A tryptophan in a loop, the only aromatic residue of the site, marked the surface of 5-formyltetrahydrofolate cyclo-ligase from Pseudomonadota against which variants of a 72-residue minibinder were ranked. Every structure and effect described here came from computational prediction, and none was measured.

Target sequence: MLDKPQLRRTLKERRRAIDHATRLAWDDRIGARVLAWWHARPGTTLGVYWPLAGEPDLRPAYAELADAGVRLALPVVLARDTALGFAEWVPGEPTVADSLGVAVPAELRMVDRPDALLVPCLGFDARGYRLGYGGGFYDRTLALEPRPRTLGIAYSCQLAEFEIGEYDIPLDQIITEVE

Starting binder sequence: SFAFLDALLDELRENPTERTFERLRRALLKAARQIPGPSGRRFEENVKNLDFEEDEDFFDIFENLIDFVKDQ

The two are predicted to dock like this:
Amino acid sequence: MLDKPQLRRTLKERRRAIDHATRLAWDDRIGARVLAWWHARPGTTLGVYWPLAGEPDLRPAYAELADAGVRLALPVVLARDTALGFAEWVPGEPTVADSLGVAVPAELRMVDRPDALLVPCLGFDARGYRLGYGGGFYDRTLALEPRPRTLGIAYSCQLAEFEIGEYDIPLDQIITEVE
Amino acid sequence: SFAFLDALLDELRENPTERTFERLRRALLKAARQIPGPSGRRFEENVKNLDFEEDEDFFDIFENLIDFVKDQ
Repeated sequence: MLDKPQLRRTLKERRRAIDHATRLAWDDRIGARVLAWWHARPGTTLGVYWPLAGEPDLRPAYAELADAGVRLALPVVLARDTALGFAEWVPGEPTVADSLGVAVPAELRMVDRPDALLVPCLGFDARGYRLGYGGGFYDRTLALEPRPRTLGIAYSCQLAEFEIGEYDIPLDQIITEVE
Repeated sequence: SFAFLDALLDELRENPTERTFERLRRALLKAARQIPGPSGRRFEENVKNLDFEEDEDFFDIFENLIDFVKDQ
């Protein structure tokens, strides 16, 4: 079994290997599933993610949600080793890279932690546990009460086995291009 | 083409030295000049402040910065 740093590198390479046309089609399928998931139990604010290279790019689905009146928020790193903050974001607003290179709204309108989150997964297992990028930001966010309703986002090729920490929390659901 | 930045990141992963770190950092500083306005200035400051010895997670930060450039 690979250690987690080695597994993360392997999973990043699997994502990178997906050709562009296949990625577009898979992102569209995932986006449609996100829309269905939201509409089955809508809330007020949905925490989304800005796609890093290789992550599913769901920005077309974000635009549809925003057009339907859904308030979106992007995660904001407040400090290392802390839970994420969240800033309201309207599709089309300019973004800037923060000190970790993560896109955030150029003007921060901070909001309370959303009660529903899309959570990007570098890896996931059959039980719904997530392997993240190693910074622990989502783990710390999900440890807080009240815990948001979660939808994990990944490609099916990112299914893996890895050690689960004592305080790791499984996501409520993980979707891929196949399910 | 962003293949050059990806190649420099791969070189840094294979041989993590101050020299390979600086090659990638300088390439990103050059790319920053193509990003207009406050976004480009903030990107440039973040690249300048990245430190080989102090930023233990510099691989992830570089990867994120490259992703940001690609999305511009």

The binder met the target mainly through its fourth helix, with further contacts from the third helix and the loop between them. Each mutant carried one swap in the binder and was compared with the baseline, the best design up to that point.

The first swap, D67Q, replaced a fourth-helix aspartate that lay against target Leu52 and Ala53 and hydrogen-bonded to the Ala53 backbone. Under D67Q, predicted binding was far better, and the mutant became the baseline. Gln67 kept the packing without the hydrogen bond, and binder Glu63 came to rest on Ala53 while giving up its salt bridge to target Lys12. Binder Asn46 and Asp55 lost their contacts with target Ser99 and Arg80, respectively. A neutral amide may have been easier than a carboxylate to place against this nonpolar stretch of loop.

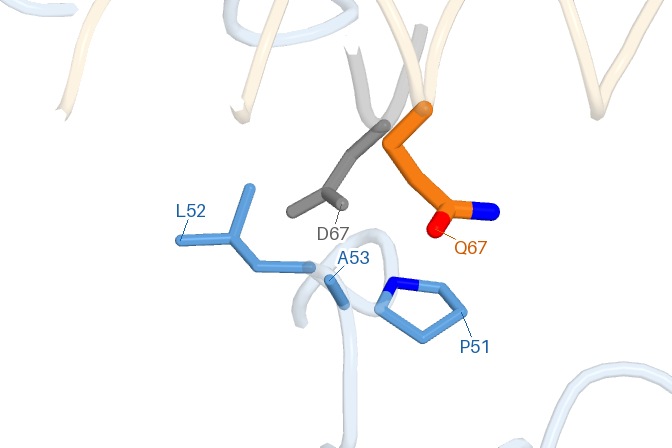
D67Q near target Pro51, Leu52 and Ala53, with the old side chain in gray, the new one in orange and target residues in blue. In every panel, a dashed line is a polar contact in that particular model; the text counts only contacts that most of the models share.

F58Y added a hydroxyl to a fourth-helix phenylalanine that had no persistent contact with the target. The modelled interaction benefited, and the swap was carried forward. Tyr58 made no lasting contact either, so the interface offered no explanation for the gain.

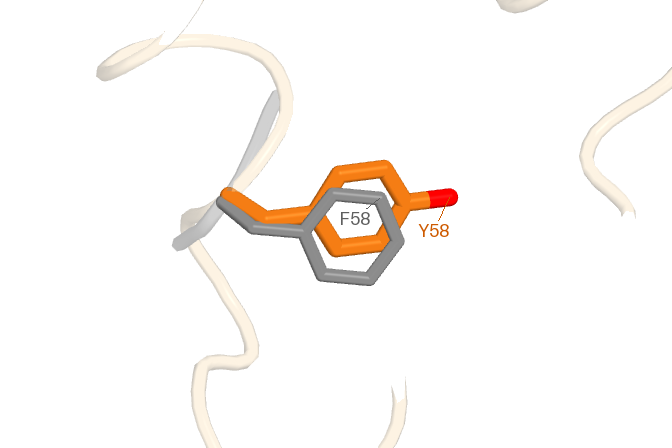
F58Y, with no target residue near enough to be drawn.

D57A removed the carboxylate of a binder loop residue that formed a salt bridge with target Arg80. This mutant showed diminished binding in the prediction and was set aside. Ala57 found no partner, and although binder Glu63 gained a salt bridge to target Arg16, this apparently did not make up for the lost charge pair.

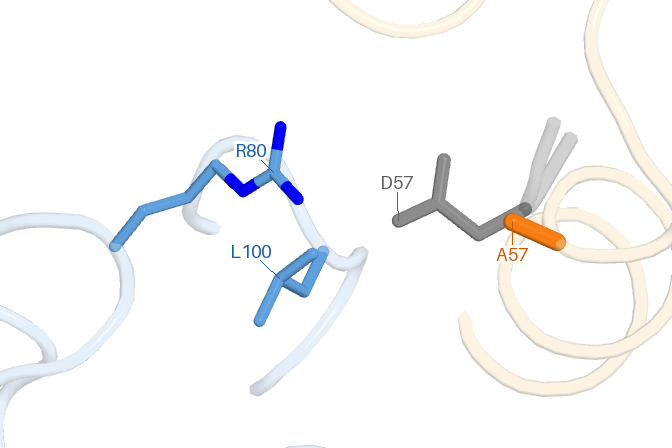
D57A with target Arg80 and Leu100.

D60G took away the fourth-helix side chain that paired with target Lys12. Placed in the baseline, it shifted computed binding unfavorably. Gly60 had no stable contact with the target, and binder Glu63 came away from target Ala53. Loss of the salt bridge was the likely cause, perhaps compounded by the low helix propensity of glycine.

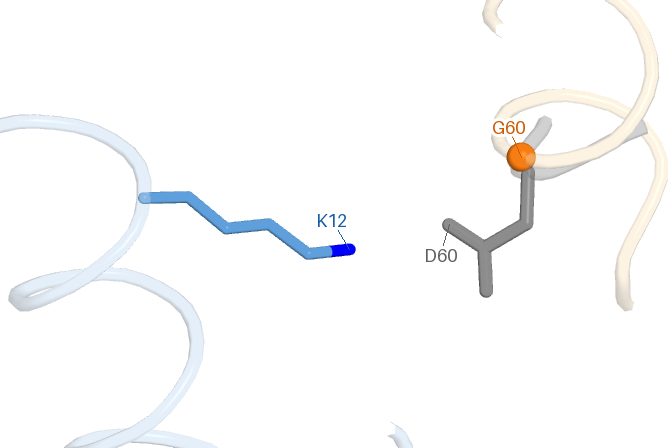
D60G with target Lys12.

I61T put a smaller, polar residue in place of a fourth-helix isoleucine that leaned on target Leu100. Predicted affinity after the swap stood below that of the baseline. Thr61 still reached Leu100, but presumably offered the leucine less hydrophobic surface.

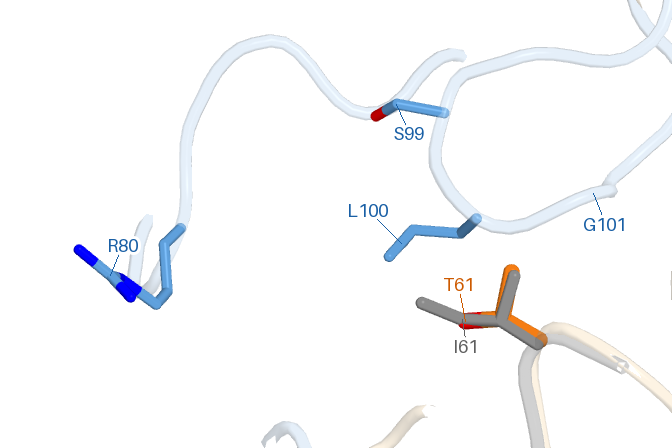
I61T with target Arg80, Ser99, Leu100 and Gly101.

D57P returned to the loop aspartate that paired with target Arg80. Introduced into the baseline, it loosened modelled binding. As with alanine, the position lost its hold on the target while binder Glu63 paired with target Arg16. That two such different replacements behaved alike pointed to the missing charge more than to backbone shape.

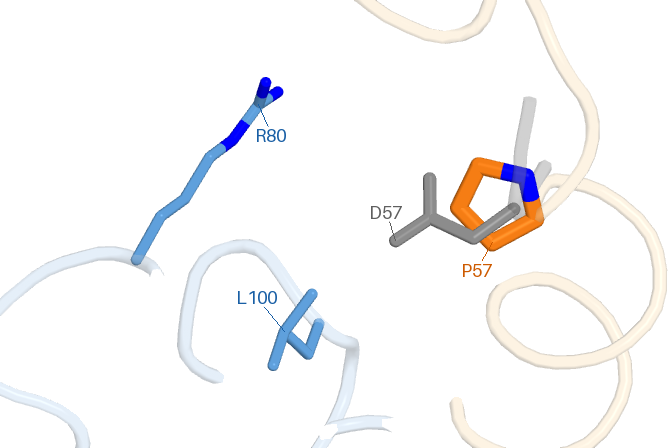
D57P with target Arg80 and Leu100.

F68L exchanged a fourth-helix ring that lay across the target strand residues Thr95, Val96, Ala97 and Ala103. With this swap, binding was predicted to be far worse. Leu68 retained only Ala97, and packing was also lost between binder Asp71 and target Trp50 and between binder Glu63 and target Ala53. New contacts formed from binder Glu63 to target Arg16 and from binder Asn64 to target Leu52, but leucine seemed unable to cover the strand surface as a broad, flat ring had.

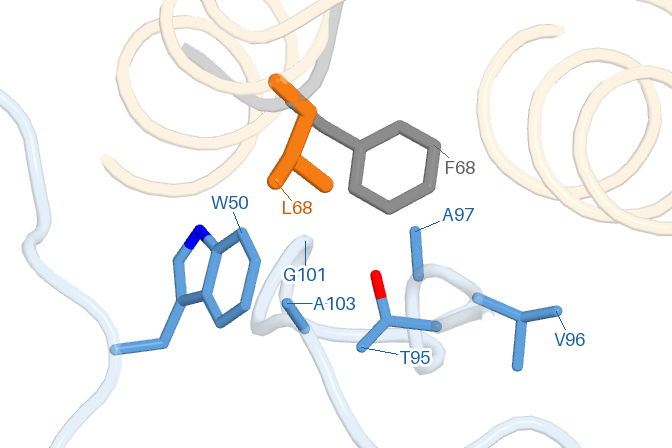
F68L with target Trp50, Thr95, Val96, Ala97, Gly101 and Ala103.

E63D shortened by one methylene the fourth-helix glutamate that rested on target Ala53. The predicted interaction suffered greatly. Asp63 only grazed Ala53. Because the charge was unchanged, the result suggested that reach mattered here, although the weaker helix preference of aspartate may also have contributed.

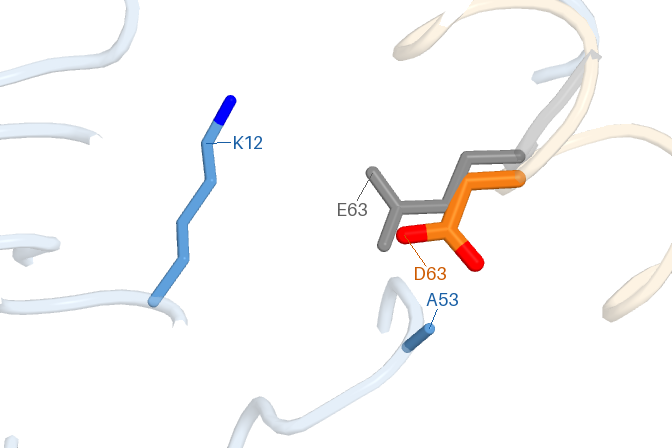
E63D with target Lys12 and Ala53.

N64M replaced a fourth-helix asparagine that hydrogen-bonded to the backbone of target Leu100 and sat against Gly101. The mutant's computed binding was sharply diminished. It could not be placed reliably on the target, so no new contacts could be read. Methionine is longer and lacks the amide, and it probably could not reproduce a close polar fit to the loop backbone.

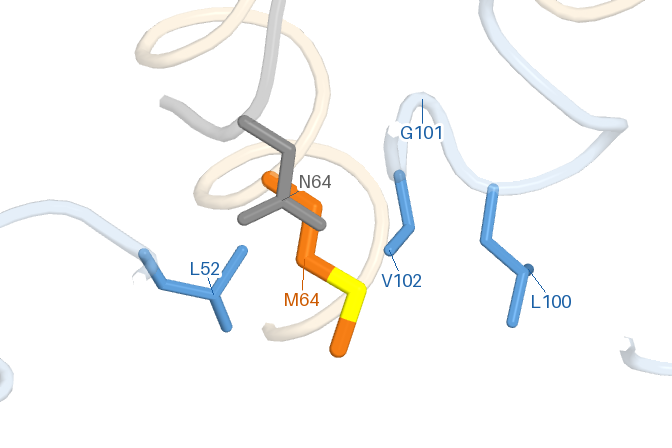
N64M with target Leu52, Leu100, Gly101 and Val102.

F68Y added a hydroxyl to the ring that covered target Thr95, Val96, Ala97 and Ala103. It left predicted binding about where it was, and the baseline kept Phe68. Tyr68 preserved the packing and added a hydrogen bond to the Thr95 backbone. The ring appeared to do the work, with the new bond perhaps only repaying the cost of removing water from the hydroxyl.

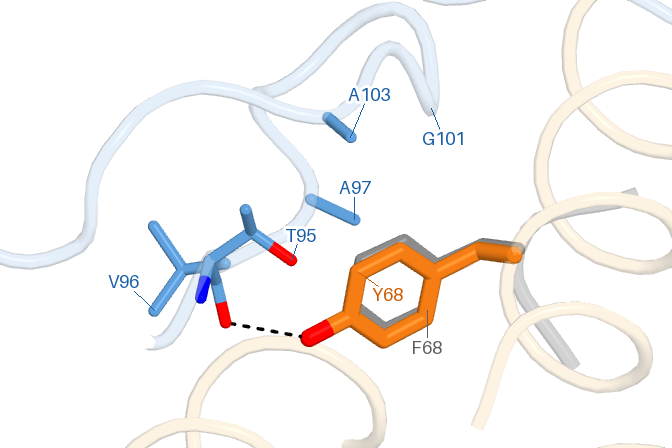
F68Y with target Thr95, Val96, Ala97, Gly101 and Ala103.

N64L put a nonpolar side chain of similar size in place of the asparagine that engaged target Leu100 and Gly101. Expected affinity fell far below that of the baseline. As with methionine, the binding arrangement was too uncertain to interpret. Since leucine roughly matches asparagine in shape, the two mutants together implicated the lost hydrogen bond more than added bulk.

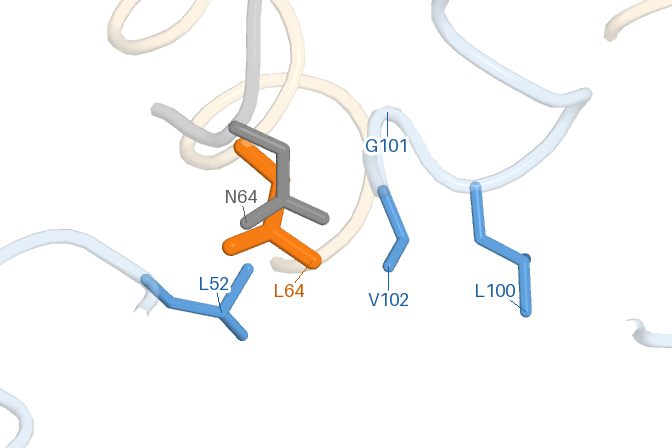
N64L with target Leu52, Leu100, Gly101 and Val102.

F68I substituted a β-branched residue for the phenylalanine on the target strands around Val96 and Ala103. Built into the baseline, it greatly loosened predicted binding. No dependable model of the complex emerged. Read alongside leucine and tyrosine, the result suggested that hydrophobicity alone was insufficient and that this surface favored an aromatic ring.

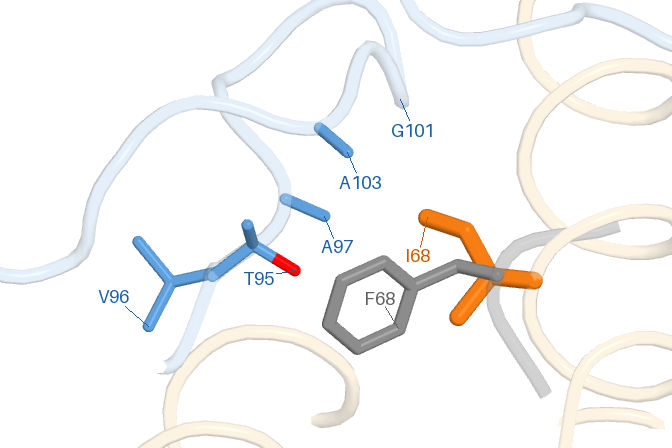
F68I with target Thr95, Val96, Ala97, Gly101 and Ala103.

D60L exchanged the aspartate paired with target Lys12 for a nonpolar residue. Under this swap, modelled binding was worse. Leu60 did not settle against the target, and binder Glu63 again lost touch with target Ala53. Leucine, unlike glycine, is well suited to helices, so the missing salt bridge was the simpler explanation for both mutants.

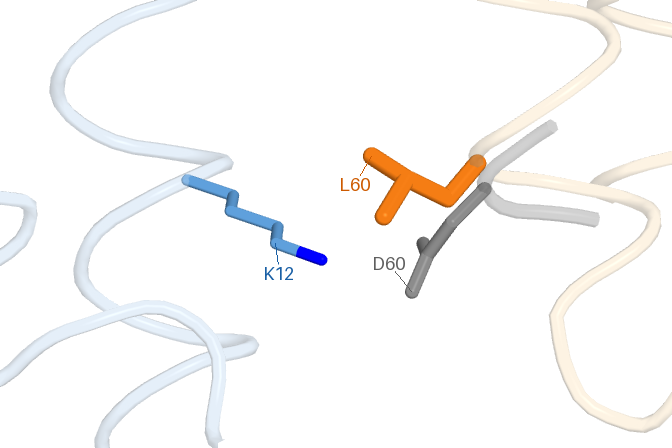
D60L with target Lys12.

I61Q placed a flexible, polar side chain where isoleucine met target Leu100. The computed interaction suffered heavily. Gln61 still touched Leu100, while binder Glu63 lost its contact with target Ala53. Together with the threonine mutant, this implied that a nonpolar partner for Leu100 mattered more than contact alone.

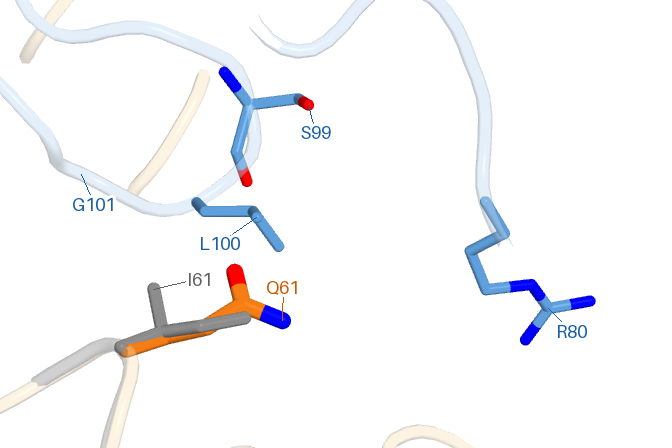
I61Q with target Arg80, Ser99, Leu100 and Gly101.

F43L replaced a third-helix phenylalanine that made no consistent contact with the target. This mutant showed enhanced binding in the prediction and became the baseline. Leu43 likewise stayed clear of the target, so the contacts did not account for the result. An effect on the packing of the binder's own helices was possible.

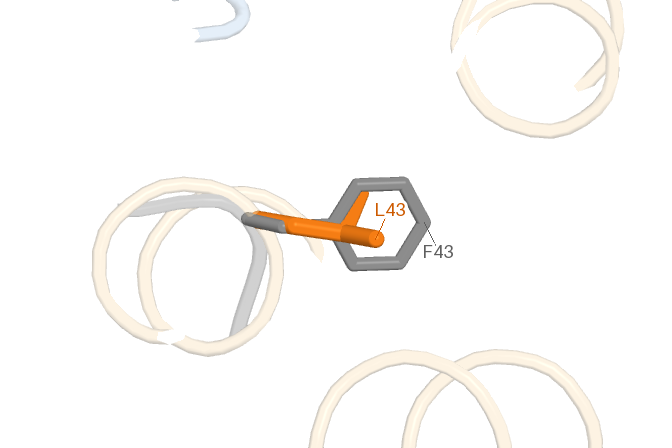
F43L, with no target residue close enough to appear.

The best design overall combined D67Q, F58Y and F43L. Its predicted binding was far better than that of the starting design, and its interface was modelled with confidence.

Final binder sequence: SFAFLDALLDELRENPTERTFERLRRALLKAARQIPGPSGRRLEENVKNLDFEEDEDYFDIFENLIQFVKDQ

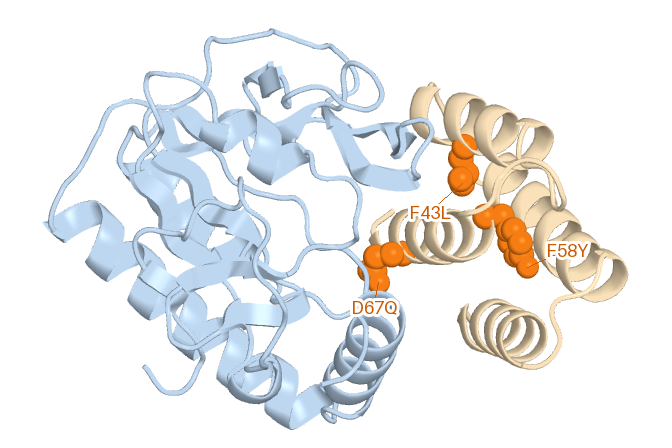
The whole final complex, with the target in pale blue, the binder in pale orange and the side chains changed by F43L, F58Y and D67Q as orange spheres.

Taken together, the predictions favored a binder whose fourth helix presented an aromatic ring at position 68 to the target strands, an asparagine at 64 to the backbone of target Leu100, and a nonpolar isoleucine at 61 to that same leucine. Against target Ala53, they preferred glutamate at 63 and glutamine at 67 to the shorter aspartate. They also favored an acid at 60, facing target Lys12, and at 57, although the latter's salt bridge to target Arg80 was not among the final model's contacts. Away from the interface, binder Tyr58 and Leu43 were preferred to phenylalanine for reasons that remained unclear.

Other contacts in the final model were not probed by swaps. Binder Asp71 engaged target Trp50 and Arg59, binder Ser39 and Asn46 hydrogen-bonded to the target strand backbone, binder Arg42 lay on target Val96, and binder Arg13 sat near the like charge of target Arg16. The changes the predictions most strongly disfavored were aliphatic residues at 68, nonpolar residues at 64, aspartate at 63 or 67 and glutamine at 61, followed by threonine at 61 and removal of the acid at 57 or 60.